The target is cystatin-B from ray-finned fish (Actinopteri).

Target sequence: MAKVLSGGFTETMPATPEIRKICNEVKSQAEQKTNKKYVEFLALKYRSQVVAGTNYLIKVHAGGTSYLHLLVWRKLPFEGGNAVLTRVQEHHHKDDPLLPF

Starting antibody Fv, numbered sequentially along each chain: VH: EVQLVQSGAEVKKPGASVKVSCKASGYNFKNFLIHWVRQAPGQGLEWIGGIIPLYDKTFYRRKFQGRVTMTADTSTSTVYMELSSLRSEDTAVYYCARTSAHSPSGFAYWGQGTLVTVSS VL: DVQVTQSPSSLSASVGDRVTITCRSSQSVQSYFGTYYLSWYLHKPGKAPQLLIYEASNRESGVPDRFSGSGSGTDFTLTISSLQPEDFATYYCQQFNKGGVTFGQGTKVEIK

Co-folded model of the target and the binder:
Amino acid sequence: MAKVLSGGFTETMPATPEIRKICNEVKSQAEQKTNKKYVEFLALKYRSQVVAGTNYLIKVHAGGTSYLHLLVWRKLPFEGGNAVLTRVQEHHHKDDPLLPF
Amino acid sequence: EVQLVQSGAEVKKPGASVKVSCKASGYNFKNFLIHWVRQAPGQGLEWIGGIIPLYDKTFYRRKFQGRVTMTADTSTSTVYMELSSLRSEDTAVYYCARTSAHSPSGFAYWGQGTLVTVSS
Amino acid sequence: DVQVTQSPSSLSASVGDRVTITCRSSQSVQSYFGTYYLSWYLHKPGKAPQLLIYEASNRESGVPDRFSGSGSGTDFTLTISSLQPEDFATYYCQQFNKGGVTFGQGTKVEIK
């Protein structure tokens, strides 16, 4: 069970199959927001925050030295449970910390 | 610490409406769903619905559609549940509740309850 | 609506007894990658319900480890390994899915 830190987000954890599925679900939304196409789009790490649904901060490897940080909101079950990409930060480095934005 | 404080007991006649308040503190009010649950005398717990204050978005159990309205006032961190066309079977203790910090599904924080009595 | 049925409706037990309560849902409880949105509560008259177990098997903070939950799909169990005086109460299971929230009818645990 992950520790919930000040501000309500967990510590950074390795991506799980569930996080990778969420990442894939928002890939096209990321491409639209960044106006780029990604051949590789792999979630590496994440933090989560339980709200009305769940917010996820996800570090994504997008090929080569390209890393993104995504803010994704997973809706509640009676909202369909789908993921919405809220914000994208481009031009991160592999070891940059996942900070709320 | 998370706290939910509800308005006081109400006595109503059949056909009237009641509006119960739930003032929240100790957390970021807008971000969490507030549920409403009631318990009639001798009965189990019954979910009424919920509201997401950030989006002013409501979800009502079908049984209560058309009779219940939930609203949120972010300036006072207060949620309201109004139930109209009251009947004697609406006599119950009404609770507001918020989810656990660990899961969107478990209700970890509860108000003290508000007794609503509907009698002729 | 998803129907949720608890068994038994009531039981009598003594301090120190092992108590098992079951919860059966008419449809599979919603799973997010092996996570079932199924919760258990303790409720005493005049007090608000107390969350014991969330996501089928996780104890909420401050809940004693004599309480445990298990199950999957449609069948879930709350176990109290050694009943204490403060555990005489009514217990509810609760599911959460896209259609909303449903509670079981309750199980009253009484002193023998």

All structures and outcomes described here are computed predictions that no measurement has verified.

## Candidate 1

Does VL F96→D hurt or help binding to the target?

Prediction: Neither. In CDR-L3, VL F96 rests against the target loop residues L76, P77 and F78. Aspartate seems a poor match for this nonpolar patch, but the candidate has no reliable modelled structure, so the tolerance goes unexplained. The starting design remains the parent sequence.

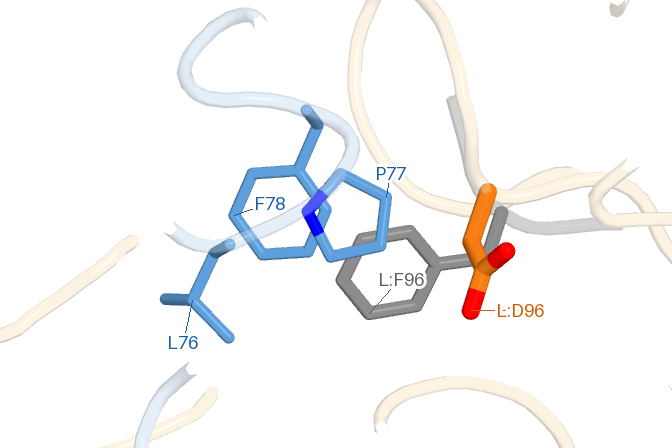
VL F96→D beside target L76, P77 and F78, with the old side chain gray, the new one orange and target residues blue. Dashes in these pictures mark polar contacts in a single prediction; a bond that most other predictions lack is treated as absent in the text.

## Candidate 2

Does VL G100→V weaken or strengthen binding?

Prediction: It weakens binding. VL G100, in CDR-L3, just grazes target F78. The valine cannot be placed with confidence, but its branched side chain may crowd the site or disfavor a backbone shape that glycine allows.

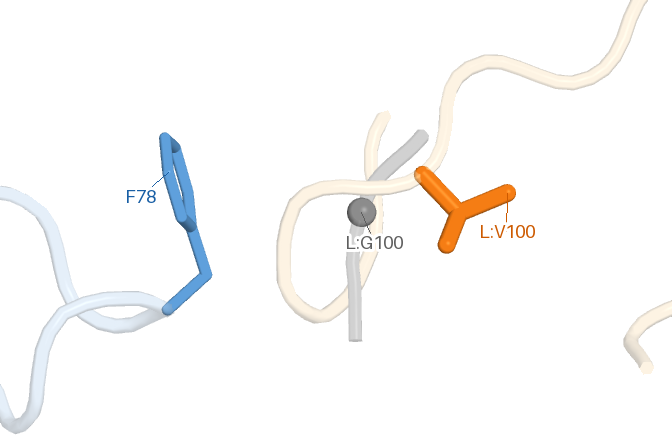
VL G100→V beside target F78.

## Candidate 3

Relative to the parent sequence, is VH P104→K a tighter or a looser binder?

Prediction: Neither; affinity roughly matches. In CDR-H3, VH P104 lies against target V50, whereas lysine only brushes target T54. Elsewhere, VL Y32 gains contact with target E18, which may offset the lost packing. Proline stays.

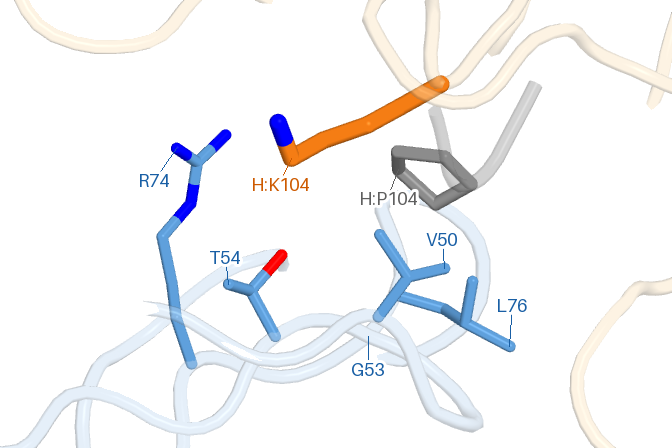
VH P104→K among target V50, G53, T54, R74 and L76.

## Candidate 4

After VH Y55→W, does the antibody bind more or less avidly?

Prediction: Apparently neither; binding looks unchanged. VH Y55, in CDR-H2, meets W73 on a target strand. Another aromatic ring could plausibly serve the same role, though the tryptophan's position is uncertain. The edit is not kept.

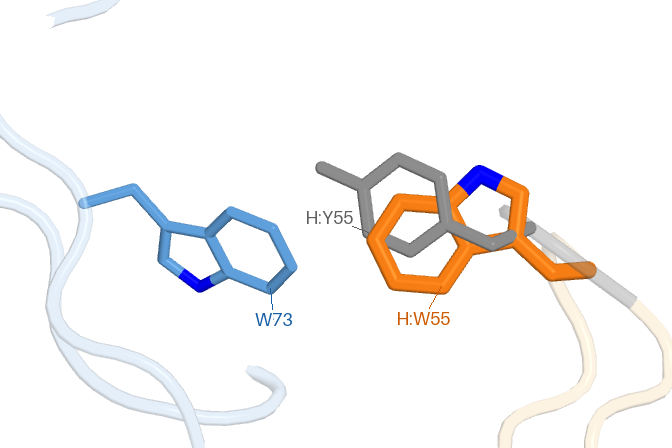
VH Y55→W beside target W73.

## Candidate 5

Is VH S100→L a stronger or weaker binder than the parent sequence?

Prediction: Weaker. VH S100, in CDR-H3, makes only glancing contact with target V50. Leucine offers more nonpolar surface, yet no dependable bound arrangement emerges. The position may have room only for a small side chain.

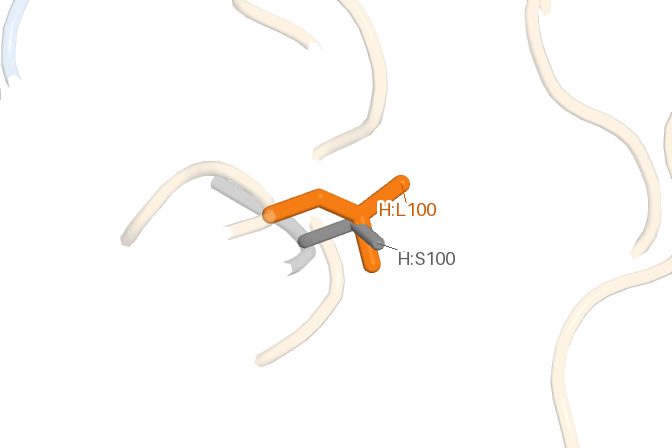
VH S100→L, with the candidate overlaid on the pose of the parent sequence.

## Candidate 6

Does VL G100→L hurt or help binding?

Prediction: It hurts. Glycine sits at the edge of target F78, and the leucine complex is too uncertain to interpret. Since valine also fares worse, this part of CDR-L3 probably depends on glycine's small size or backbone freedom.

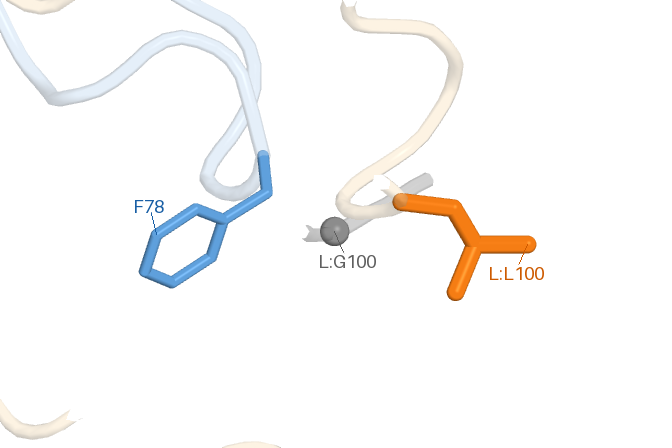
VL G100→L beside target F78.

## Candidate 7

Does VH T99→A weaken or strengthen binding?

Prediction: It strengthens binding. In CDR-H3, VH T99 lightly touches target V50 and V51, and alanine keeps only the light touch on V50. Elsewhere, VH H102 gains packing with target M1, VH P104 with target G53, and VL Y32 with target N82. Meanwhile VH I52, VH Y55 and VL Q30 lose target L76, W73 and P77, respectively. The benefit seems indirect, with a smaller side chain perhaps letting the loop settle differently. This candidate becomes the parent sequence.

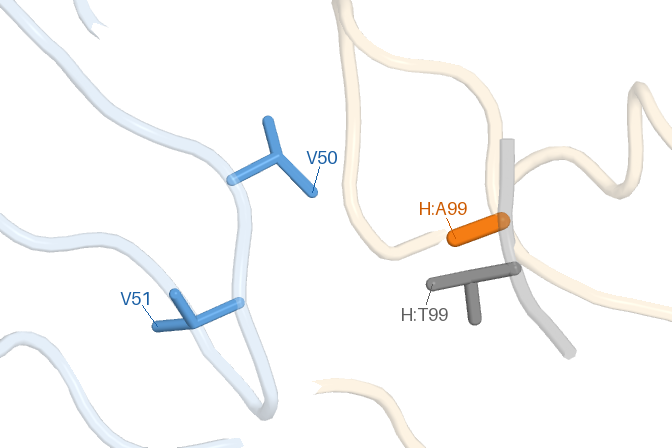
VH T99→A beside target V50 and V51.

## Candidate 8

Relative to the parent sequence, is VL F96→Y a tighter or a looser binder?

Prediction: Looser. Tyrosine keeps target P77 and F78 but loses L76. Among other shifts, VH Y55 regains target W73, while VH P104 loses target G53 and VL F33 loses target E25. Because aspartate is tolerated here in the starting design, the hydroxyl's added bulk is a likelier cause than its polarity.

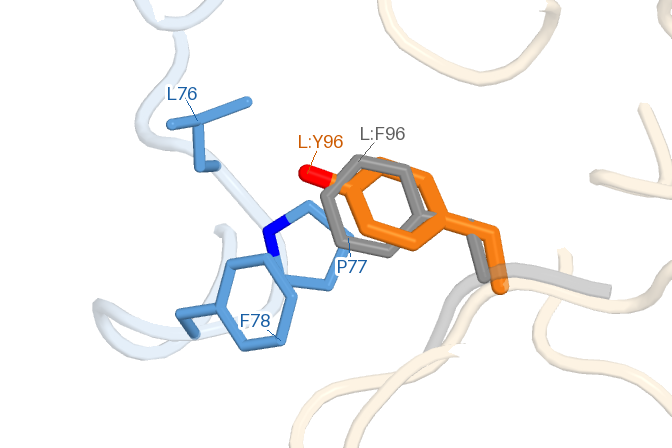
VL F96→Y beside target L76, P77 and F78.

## Candidate 9

After VH F59→Y, does the antibody bind more or less avidly?

Prediction: Less avidly, it seems. VH F59, in CDR-H2, lies against target F78 and E79. Tyrosine keeps the F78 contact and trades packing with E79 for a hydrogen bond. However, VH P104 loses target V50, and VL T35 loses its hydrogen bond to target E18. The new bond has to compete with water and may not repay those losses.

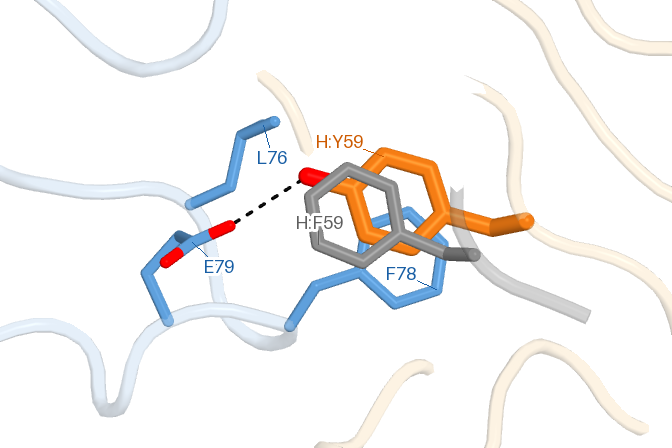
VH F59→Y beside target L76, F78 and E79.

## Candidate 10

Is VH H102→I a stronger or weaker binder than the parent sequence?

Prediction: Much weaker. VH H102, in CDR-H3, rests against M1 at the target's N-terminus. Branched isoleucine may be unable to stand in for the flat, polar ring, although without a trustworthy structure the cause stays open.

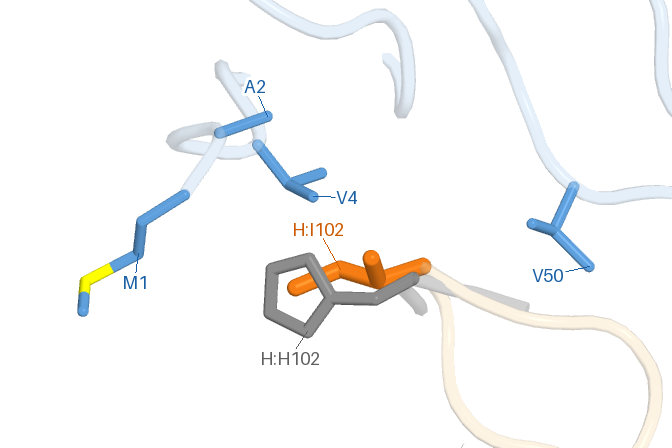
VH H102→I near target M1, A2, V4 and V50.

## Candidate 11

Does VL F33→H hurt or help binding?

Prediction: Neither. In CDR-L1, VL F33 covers the target helix at E18, K21, I22 and E25 and reaches target R74, N82 and A83. Histidine packs against a smaller patch, target K21, I22 and R74, and hydrogen-bonds to E25 and R74. VL T35 also gains a hydrogen bond to target R74. Polar bonds appear to compensate for lost packing, and the parent sequence keeps phenylalanine.

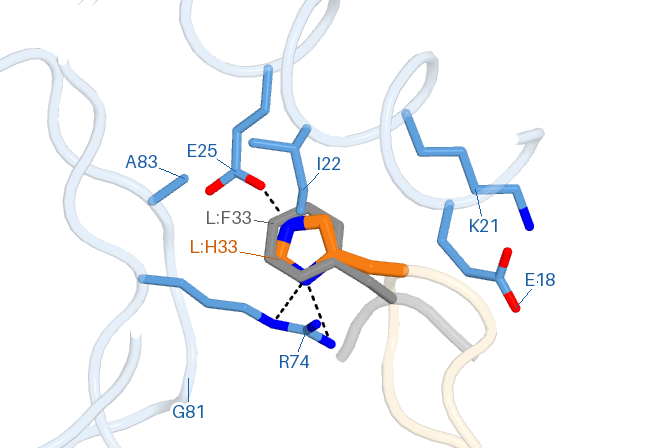
VL F33→H among target E18, K21, I22, E25 and R74.

## Candidate 12

Does VH F32→W weaken or strengthen binding?

Prediction: It weakens binding. VH F32, in CDR-H1, spans target V50 and V51, while tryptophan holds only V50. VH P104 also loses target G53, and CDR-L1 exchanges some contacts for others. The larger ring probably fits the valines less well and nudges the rest of the interface.

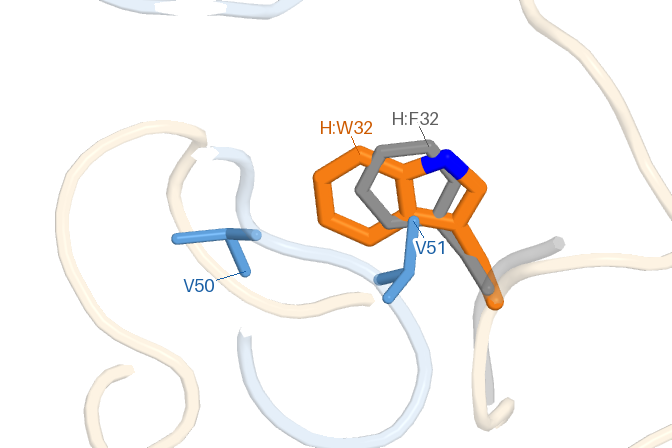
VH F32→W beside target V50 and V51.

## Candidate 13

Relative to the parent sequence, is VH P104→L a tighter or a looser binder?

Prediction: Far looser. VH P104 now fits against target V50 and G53, and leucine yields no convincing complex. Lysine is tolerated in the starting design, so losing proline's rigidity is not a sufficient explanation. Leucine's branching may fit badly, or the site may be less forgiving after VH T99→A.

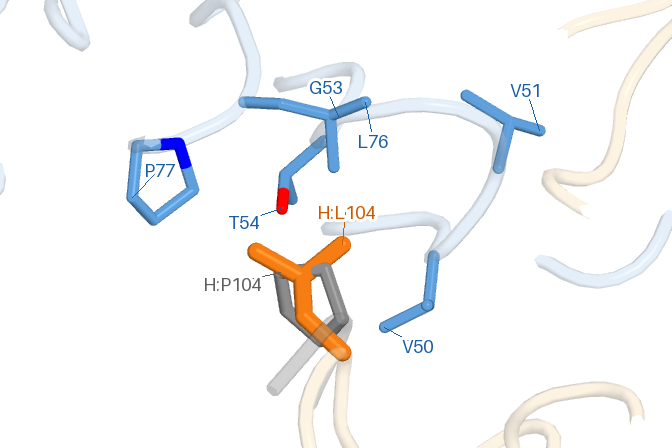
VH P104→L among target V50, V51, G53 and T54.

## Candidate 14

After VH S100→E, does the antibody bind more or less avidly?

Prediction: Far less avidly, it seems. Serine only skims target V50, and where glutamate would sit is unclear. Together with the leucine result, this suggests a size limit. Placing a charge beside a nonpolar valine may add a further cost.

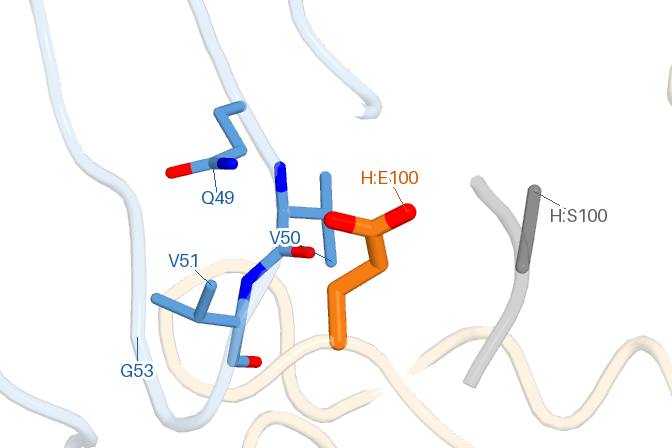
VH S100→E overlaid on the pose of the parent sequence, near target Q49, V50, V51 and G53.

## Candidate 15

Is VL N97→G a stronger or weaker binder than the parent sequence?

Prediction: Stronger. This CDR-L3 position only brushes target P77 and F78, both before and after the edit. Elsewhere, VL Q30 regains target P77, VL Y54 reaches target M1, and VL Y32 moves from target N82 to R74, while VL F33 loses target E25 and R74. Glycine may give the surrounding loops room to adjust. The edit joins VH T99→A in the parent sequence.

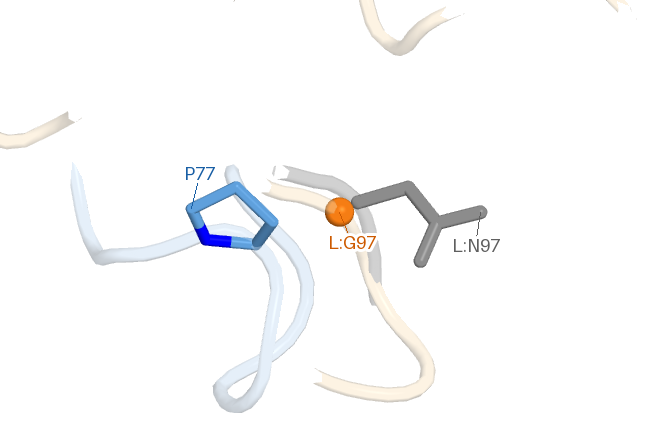
VL N97→G beside target P77.

## Candidate 16

Does VH H35→W hurt or help binding?

Prediction: It hurts greatly. VH H35, in CDR-H1, sits against target F78, whereas tryptophan makes no lasting target contact. The framework residue VH W47 also loses target F78, and VL F33 loses target I22. The bulky indole probably distorts the pocket that receives the target's phenylalanine.

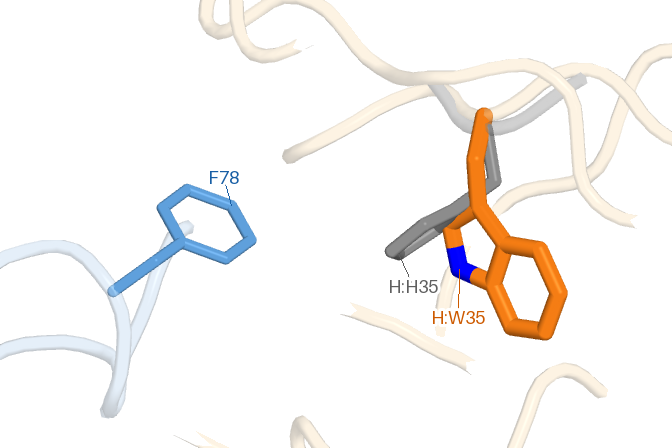
VH H35→W beside target F78.

## Candidate 17

Does VL S31→D weaken or strengthen binding?

Prediction: It strengthens binding. VL S31, in CDR-L1, has no consistent target contact, but aspartate forms a salt bridge with R74 on a target strand. VL Y32 leaves target R74 for packing and a backbone hydrogen bond with target K21. VL F33 trades target E18 for E25, and VL Q30 loses target P77. Pairing a carboxylate with the positive arginine likely drives the gain, and the edit is carried into the parent sequence.

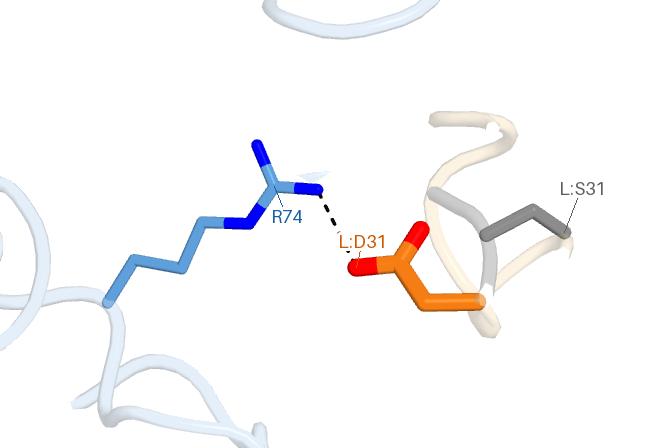
VL S31→D beside target R74.

## Candidate 18

Relative to the parent sequence, is VH K57→R a tighter or a looser binder?

Prediction: Neither; affinity is about the same. In CDR-H2, lysine and arginine each form a salt bridge with target E79, so either positive side chain seems adequate. VL F33 loses target N82 at no evident cost. Lysine stays.

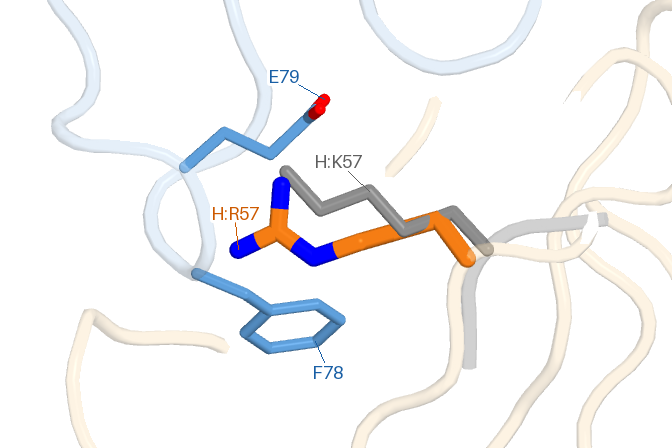
VH K57→R beside target F78 and E79.

## What this target wants from a binder

The best design is candidate 17, which carries VH T99→A / VL S31→D / VL N97→G and is predicted to bind far better than the starting design.

Final sequence: VH: EVQLVQSGAEVKKPGASVKVSCKASGYNFKNFLIHWVRQAPGQGLEWIGGIIPLYDKTFYRRKFQGRVTMTADTSTSTVYMELSSLRSEDTAVYYCARASAHSPSGFAYWGQGTLVTVSS VL: DVQVTQSPSSLSASVGDRVTITCRSSQSVQDYFGTYYLSWYLHKPGKAPQLLIYEASNRESGVPDRFSGSGSGTDFTLTISSLQPEDFATYYCQQFGKGGVTFGQGTKVEIK

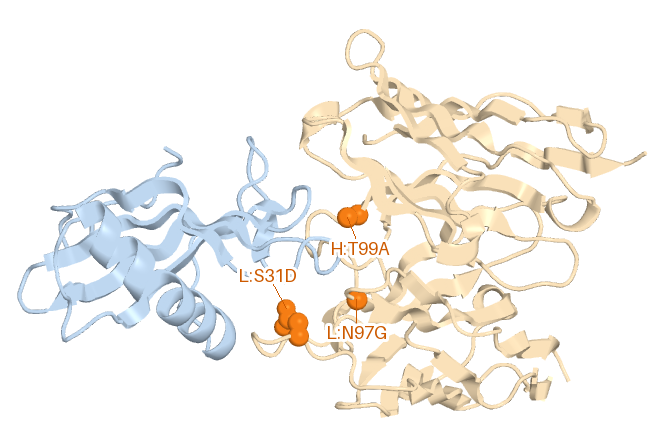
The whole final complex, with the target pale blue, the binder pale orange and side chains that differ from the start as orange spheres.

The predictions favor a largely nonpolar pocket around target F78, lined by VH L33, H35, W47 and F59 and by VL F96 and V101. Target P77 is covered by VL Y37, F96 and K98. Along target V50 to G53, they favor the phenyl ring of VH F32 and the compact VH P104, with a backbone hydrogen bond from VH N31 to target A52. Histidine at VH 102 is preferred to isoleucine against target M1.

Around this core, the predictions favor matched charges: an acid at VL 31 for target R74, and lysine or arginine at VH 57 for target E79. Against the target helix, either phenylalanine or histidine serves at VL 33.

Several positions with little direct contact do best with small residues, namely alanine at VH 99, serine at VH 100, and glycine at VL 97 and VL 100. The predictions argue against added bulk at VH 100 or VL 100, tryptophan at VH 32 or VH 35, leucine at VH 104, and tyrosine in place of VH F59 or VL F96.